# Substitutions in a minibinder against the oxidoreductase ywqN

Our target was the putative NAD(P)H-dependent FMN-containing oxidoreductase ywqN, from Eubacteriales.

Target sequence: MGKKVLIITGSPRLKGNTNALVTAFASGAVAVGNEVEVFDAATANLNGCHADKSCEQRGCCGQKDDGVRMNELMREADVLVLASPVYWSGFTSQIKTAIDRFYQFSFPKGRETLHIKDLYLIAASANPDSAMFNDVVHAYEQLCELLHFDKGGTLLCPGLAGADDLENHQEFLEKAVKMGMAI

Starting binder sequence: MTVDELFDKIRRRLFEALERLAEMPNGGKPVTLLDAVDFDLSEDTVLHVVLIMEKNKKGEVVSIIMKGAIIPRSDLPEARREFERFKRSLN

Here is the predicted structure of the unmutated complex.
Amino acid sequence: MGKKVLIITGSPRLKGNTNALVTAFASGAVAVGNEVEVFDAATANLNGCHADKSCEQRGCCGQKDDGVRMNELMREADVLVLASPVYWSGFTSQIKTAIDRFYQFSFPKGRETLHIKDLYLIAASANPDSAMFNDVVHAYEQLCELLHFDKGGTLLCPGLAGADDLENHQEFLEKAVKMGMAI
Amino acid sequence: MTVDELFDKIRRRLFEALERLAEMPNGGKPVTLLDAVDFDLSEDTVLHVVLIMEKNKKGEVVSIIMKGAIIPRSDLPEARREFERFKRSLN
């Protein structure tokens, strides 16, 4: 039986480096019989978390925006993937907004609605210095600990300044495909 | 077919489906594109891939679903009939 993979991406451009890595990951996952759904946080109508804690007793966030669909996908998923370009050593504001909405899943009622086992990170940076990923990797590790996900793996792709730079970095595409096949 | 060739074909089909969806007129309504493609893995085994993609009334892509199933070749006719029934049910 195949797994359900949710990819939350912070980059809407089809030709962007992050989305090319997402497509490579997804092609690997699909090729071995899995289902992949992409949720695009960059175009979604998501409000920030209100931090009012009403979700603790309710078991879910009460906001009636695209977070409703994101939460449905989270509850159906076996594997979660966060895919983001890295700007200023961090996630884009849109994917960070999506991550903040995971607050509902930090409480027992919300968390028990999930059966996600593994969390993966895909990150791309124009900067050739891999240290640009240190903060997003730390955030990824903290999410795994706080939400009780296993660490599925990270793909960190520095030096992708232009949209065509992946043509010169086939090893990143190969790694993305292999990660997708391995889930 | 090699593993690399399979991945390239899946990526091309996805990209082509997204381009087709972008070009479909939506007349102020959501539009769904459904596509199915089959890849021979061996003499007896097929990868059956279903693509489900949606754009909203503003023309923005809001849903991309890719489903892969590795099935015996003998199951392919029924898988194709199931896809066609699903496609018709969405009108």

Every structure and binding effect here was predicted by computation, and none was measured.

## Round 1: Gly68→Trp

We began with Gly68→Trp in the binder's third strand, and predicted affinity was far lower than for the starting design, our first reference. The glycine had made a backbone hydrogen bond with target Asn34. The variant could not be placed reliably on the target, so we could only infer that the bulky indole lacked room.

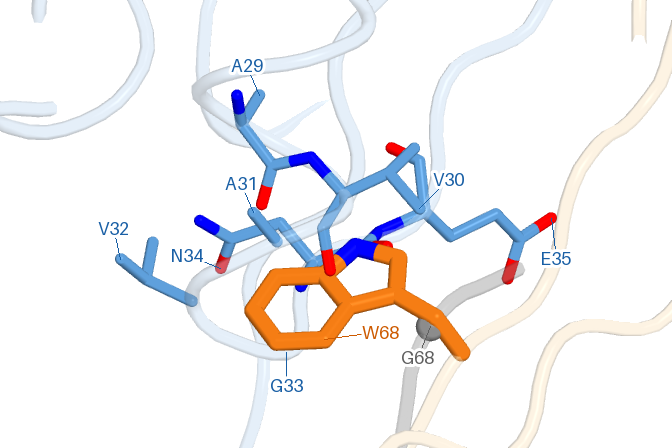
Gly68→Trp overlaid on the earlier pose near target Val30 and Asn34, with the old residue gray, the new one orange and target residues blue. Only one of the repeated predictions is pictured each time, with dashes for its possible hydrogen bonds; the text follows the consensus of the predictions, so the two can differ.

## Round 2: Arg11→Thr/Ser63→Asn

With Arg11→Thr/Ser63→Asn, predicted binding was essentially unchanged. In the binder's first helix, Arg11 had rested against target Thr23, whereas threonine hydrogen-bonded to target Ser27. On the third strand, Ser63 had only grazed target Glu37, whereas asparagine hydrogen-bonded to target Arg69. New hydrogen bonds thus brought no net benefit, and the reference stood.

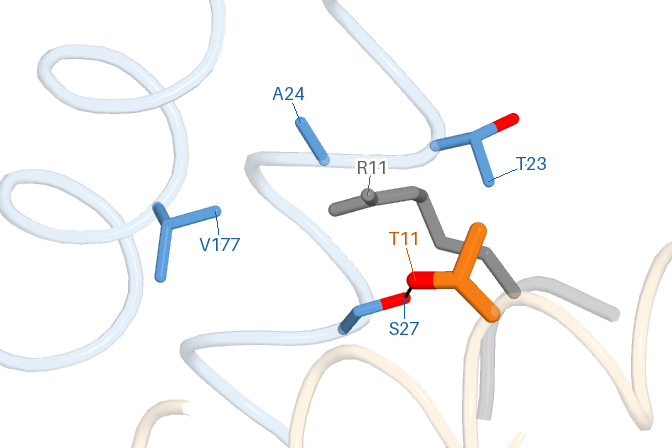
Arg11→Thr beside target Thr23, Ala24, Ser27 and Val177.

## Round 3: Ile65→Met

Ile65→Met was disfavored by the calculation. This third-strand isoleucine had lain against target Glu35 and Glu37, and methionine kept only Glu35. Contacts gained elsewhere, such as binder Glu60 with target Thr43, did not compensate. Perhaps the strand was better served by a β-branched residue than by a flexible one.

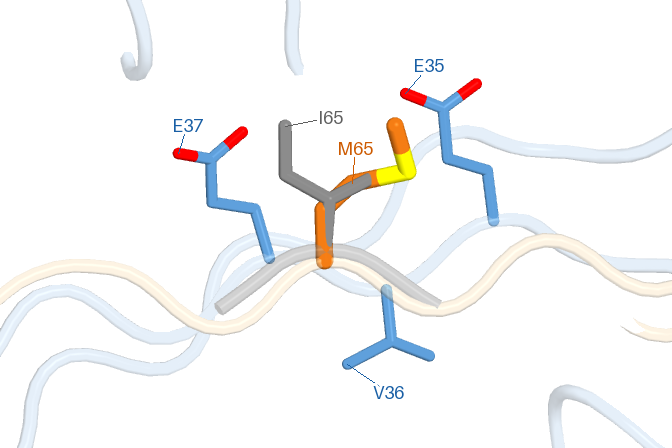
Ile65→Met with target Glu35, Val36 and Glu37.

## Round 4: Gly68→Pro

Next came Gly68→Pro, and computed binding went up. Proline, which has no amide hydrogen, gave up the backbone hydrogen bond to target Asn34, but its ring nestled against target Val30, Gly33, Asn34 and Glu35. Elsewhere, binder Glu60 met target Thr43, while binder Val61 touched target Leu14 and formed a backbone hydrogen bond to Thr43. The added contacts plausibly outweighed the lost bond. This variant became the reference.

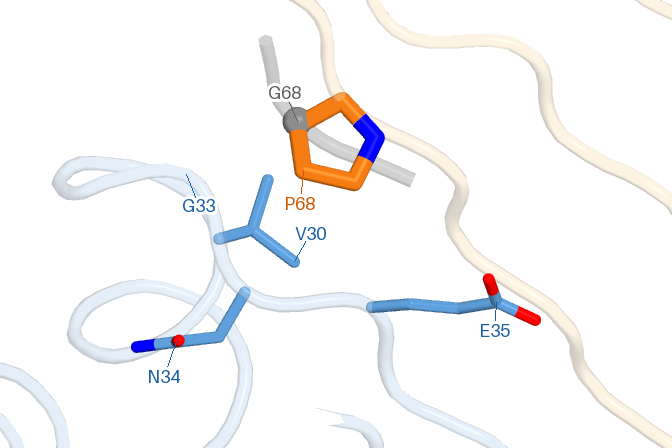
Gly68→Pro among target Val30, Gly33, Asn34 and Glu35.

## Round 5: Ile65→Thr

Ile65→Thr left predicted affinity about where it was. Threonine preserved the isoleucine's contact with target Glu37 and added a hydrogen bond to it, while binder Ser63 lost its own bond to that glutamate and binder Val61 left target Leu14. Threonine is also β-branched, which may be why it was tolerated better than methionine. The reference kept isoleucine.

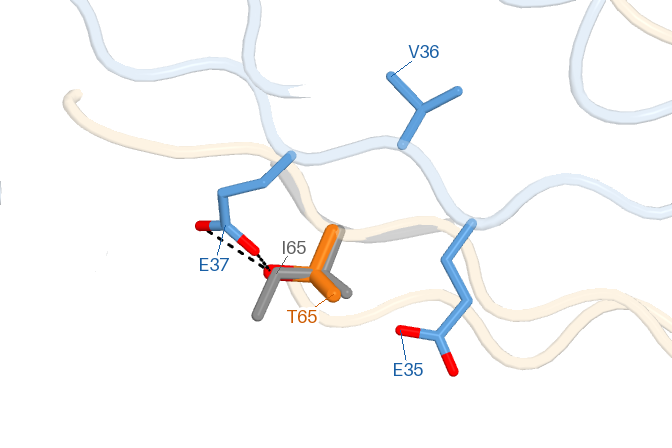
Ile65→Thr alongside target Glu35, Val36 and Glu37.

## Round 6: Val3→Ile

Val3→Ile, early in the first helix, was predicted to weaken binding greatly. Valine had leaned on target Met181, but isoleucine found no lasting partner, and binder Val61 lost target Leu14. These modest changes did not really explain so large a penalty.

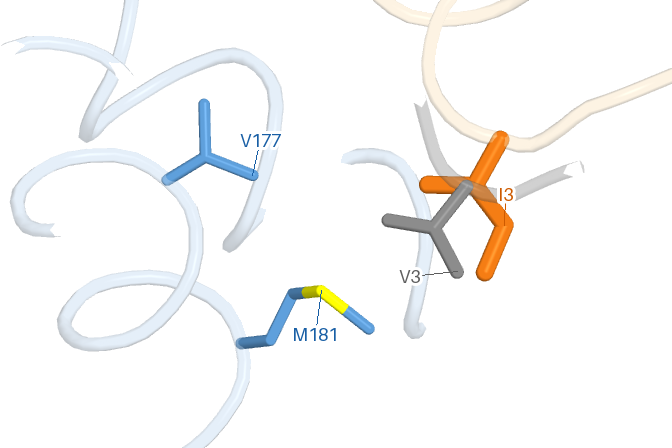
Val3→Ile near target Val177 and Met181.

## Round 7: Arg11→Thr

Arg11→Thr returned, now alone and on the proline-containing reference, and predicted binding was reduced. Again, contact with target Thr23 gave way to a hydrogen bond with target Ser27. Binder Val61 also parted from target Leu14, and binder Ser63 lost its bond to target Glu37. In neither setting did threonine bring a gain, possibly because it lacked arginine's reach.

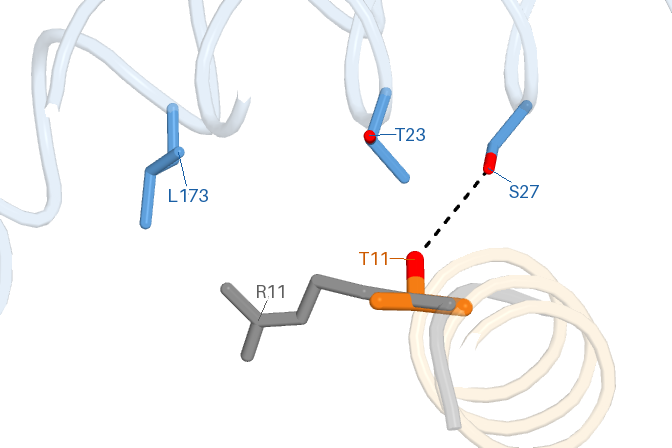
Arg11→Thr with target Thr23, Ser27 and Leu173.

## Round 8: Val62→Ala

With Val62→Ala, computed binding went down. Valine, at the start of the third strand, had sat against target Thr43, while alanine only brushed target Val38, Asp40 and Thr43. Trimming the side chain probably cost both packing surface and strand propensity.

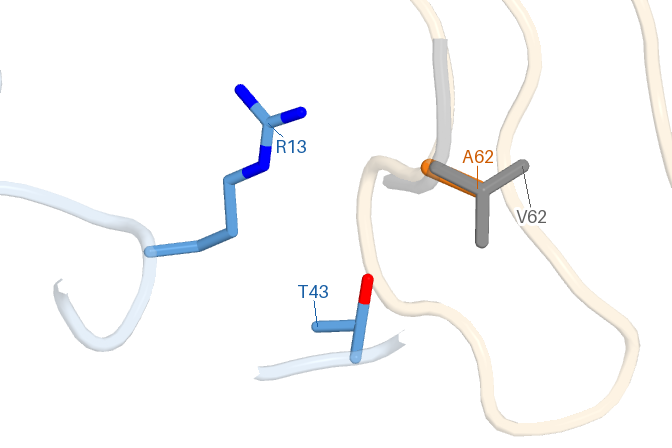
Val62→Ala near target Arg13 and Thr43.

## Round 9: Ser63→His/Lys67→His

The third-strand pair Ser63→His/Lys67→His was strongly disfavored by the calculation. In the reference, Ser63 hydrogen-bonded to target Glu37 and Lys67 lay along target Glu35. No dependable complex emerged for the variant. Bulky, mostly neutral histidines may have suited this acidic stretch poorly, but we could not blame either one individually.

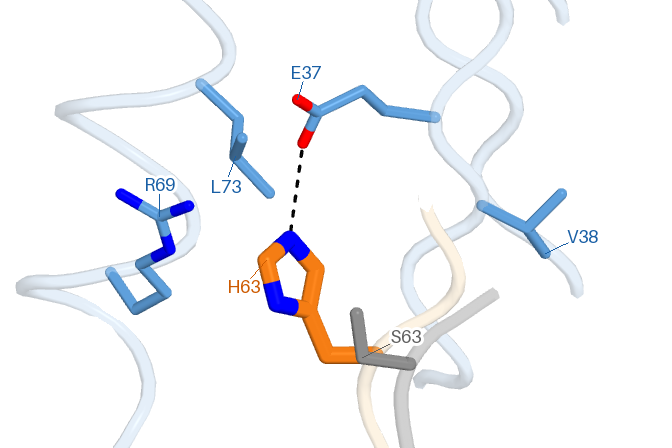
Ser63→His with target Glu37, Val38, Arg69 and Leu73.

## Round 10: Pro68→Tyr

Back at binder position 68, Pro68→Tyr gave a much lower predicted affinity. Proline had fitted against target Val30 and the stretch from Gly33 to Glu35; with tyrosine, the binder's placement became uncertain. As with tryptophan, crowding by an aromatic ring seemed likely.

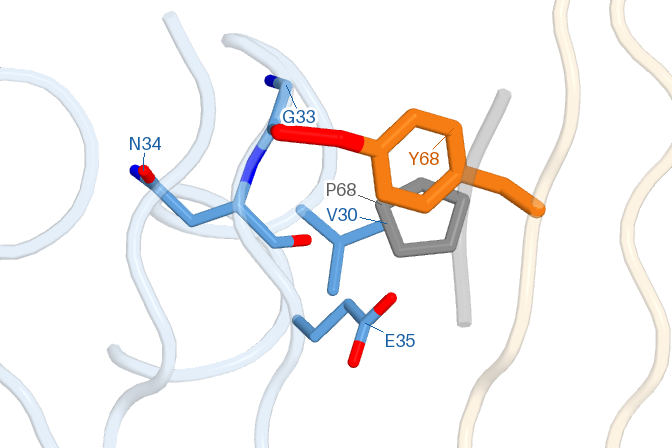
Pro68→Tyr beside target Val30, Gly33, Asn34 and Glu35.

## Round 11: Leu47→Met/Met66→Tyr

After Leu47→Met/Met66→Tyr, computed binding went down sharply. Leu47, on the second strand, had touched target Ala31. Met66, on the third, had covered target Ala26 and Val30 while pairing its backbone with target Val36. The variant had no trustworthy bound arrangement. A rigid tyrosine might not fit where pliable methionine had, although either substitution could have been responsible.

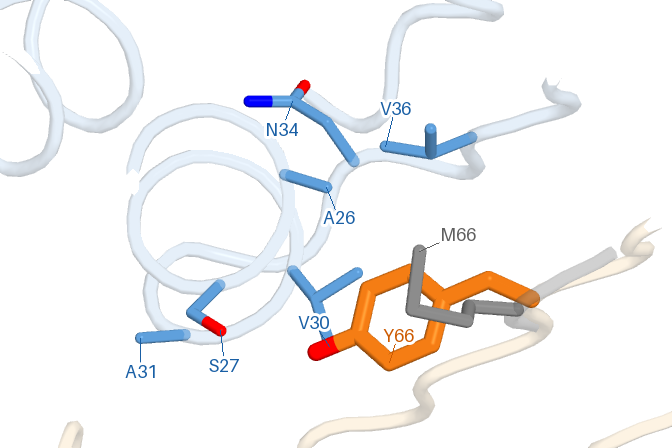
Met66→Tyr superimposed on the earlier pose, near target Ala26, Val30, Ala31 and Val36.

## Round 12: Pro68→Gln

Pro68→Gln was predicted to weaken binding severely. Proline's fit around target Gly33 and Asn34 gave way to a complex too uncertain to interpret. Since glutamine is flexible and not aromatic, the likely lesson was broader: this site accepted only compact residues.

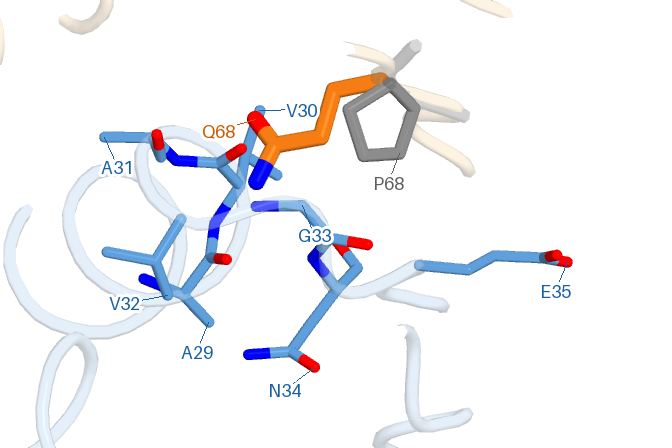
Pro68→Gln overlaid on the earlier pose, with target residues Ala29 through Glu35.

## Round 13: Met66→Tyr/Lys67→Gln

For Met66→Tyr/Lys67→Gln, predicted binding was greatly reduced. Methionine had occupied the patch at target Ala26 and Val30, and lysine had flanked target Glu35; the variant's contacts could not be assigned with confidence. Both variants carrying Tyr66 fared badly, which cast suspicion on it, but it was never tested alone.

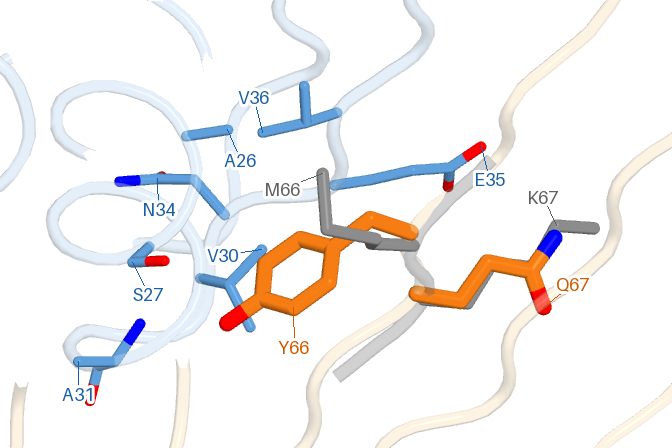
Met66→Tyr/Lys67→Gln placed on the earlier pose, near target Ala26, Val30, Glu35 and Val36.

## Round 14: Val3→Glu/Phe15→Gln

Val3→Glu/Phe15→Gln changed the first helix, and predicted affinity was much higher. Glu3 retained only a trace of valine's contact with target Met181, while Gln15 lay against target Thr23 as phenylalanine had. Around them, binder Arg11 gained target Leu173 and Val177, and binder Leu14 replaced binder Ile10 against target Ser27. Binder Val49 and Val61 lost target Val30 and Leu14, respectively.

The polar residues may have let the helix settle more favorably, though neither could be credited separately. Both were carried into the new reference.

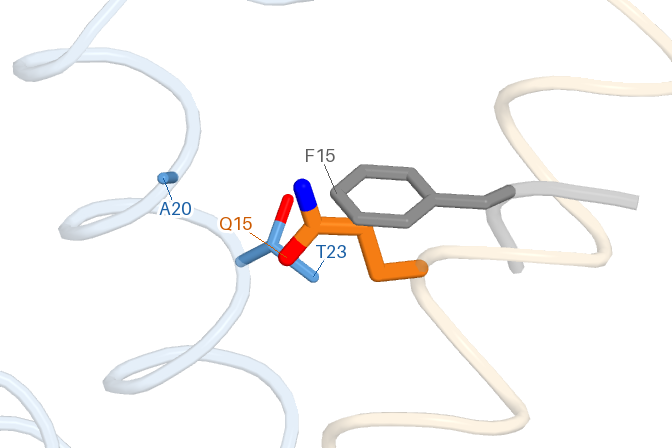
Phe15→Gln beside target Ala20 and Thr23.

## Round 15: Val62→Phe/Ser63→Asp

Val62→Phe/Ser63→Asp was heavily disfavored by the calculation. Val62 had shared a backbone hydrogen bond with target Asp40, and Ser63 had skimmed target Glu37 and Val38. Neither replacement held a stable contact. A large ring, a negative charge near acidic target residues, or both may have disrupted the strand pairing.

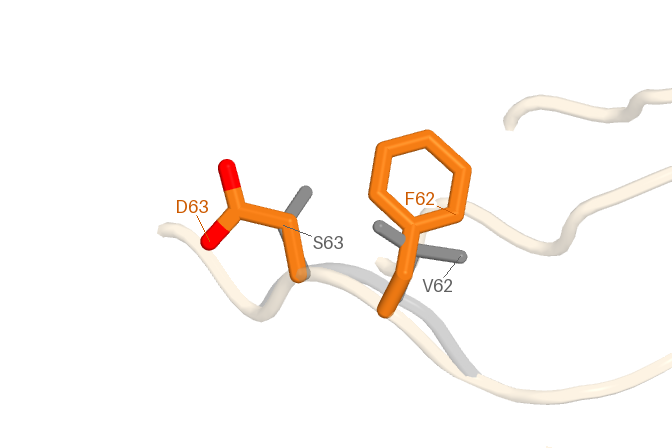
Val62→Phe/Ser63→Asp with the old binder overlaid on the new pose and no target residue near enough to draw.

## What the target asked of a binder

The best design overall was that of round 14, carrying Val3→Glu/Phe15→Gln/Gly68→Pro. Its predicted affinity was far higher than the starting design's, and its interface was modelled with confidence.

Final binder sequence: MTEDELFDKIRRRLQEALERLAEMPNGGKPVTLLDAVDFDLSEDTVLHVVLIMEKNKKGEVVSIIMKPAIIPRSDLPEARREFERFKRSLN

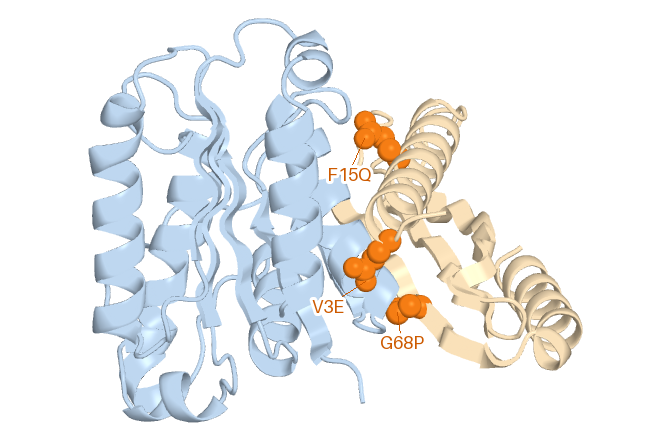
The final complex, with the target pale blue, the binder pale orange and the side chains of Val3→Glu/Phe15→Gln/Gly68→Pro as orange spheres.

So what did the predictions favor? First, they favored a paired strand, with the backbones of binder Val62, Ile64 and Met66 bonded to target Asp40, Val38 and Val36. Along that binder strand, they preferred valine at 62, a β-branched residue at 65 and compact proline at 68, and retained flexible, nonpolar Met66 over target Ala26 and Val30 and Lys67 beside target Glu35.

Second, they favored a helix laid against the target's helices. Binder Phe7 supplied an aromatic ring for target Ala31, Val177 and Met181, and the long binder Arg11 reached target Leu173 and Val177. Binder Glu23 formed a salt bridge with target Lys15, and the binder's polar Glu3 and Gln15 were favored as a pair.

The predictions argued against large residues at binder position 68, isoleucine at 3, alanine at 62, methionine at 65, and the paired substitutions that put aromatic rings into the third strand. An extra side-chain hydrogen bond was not in itself enough to improve predicted binding.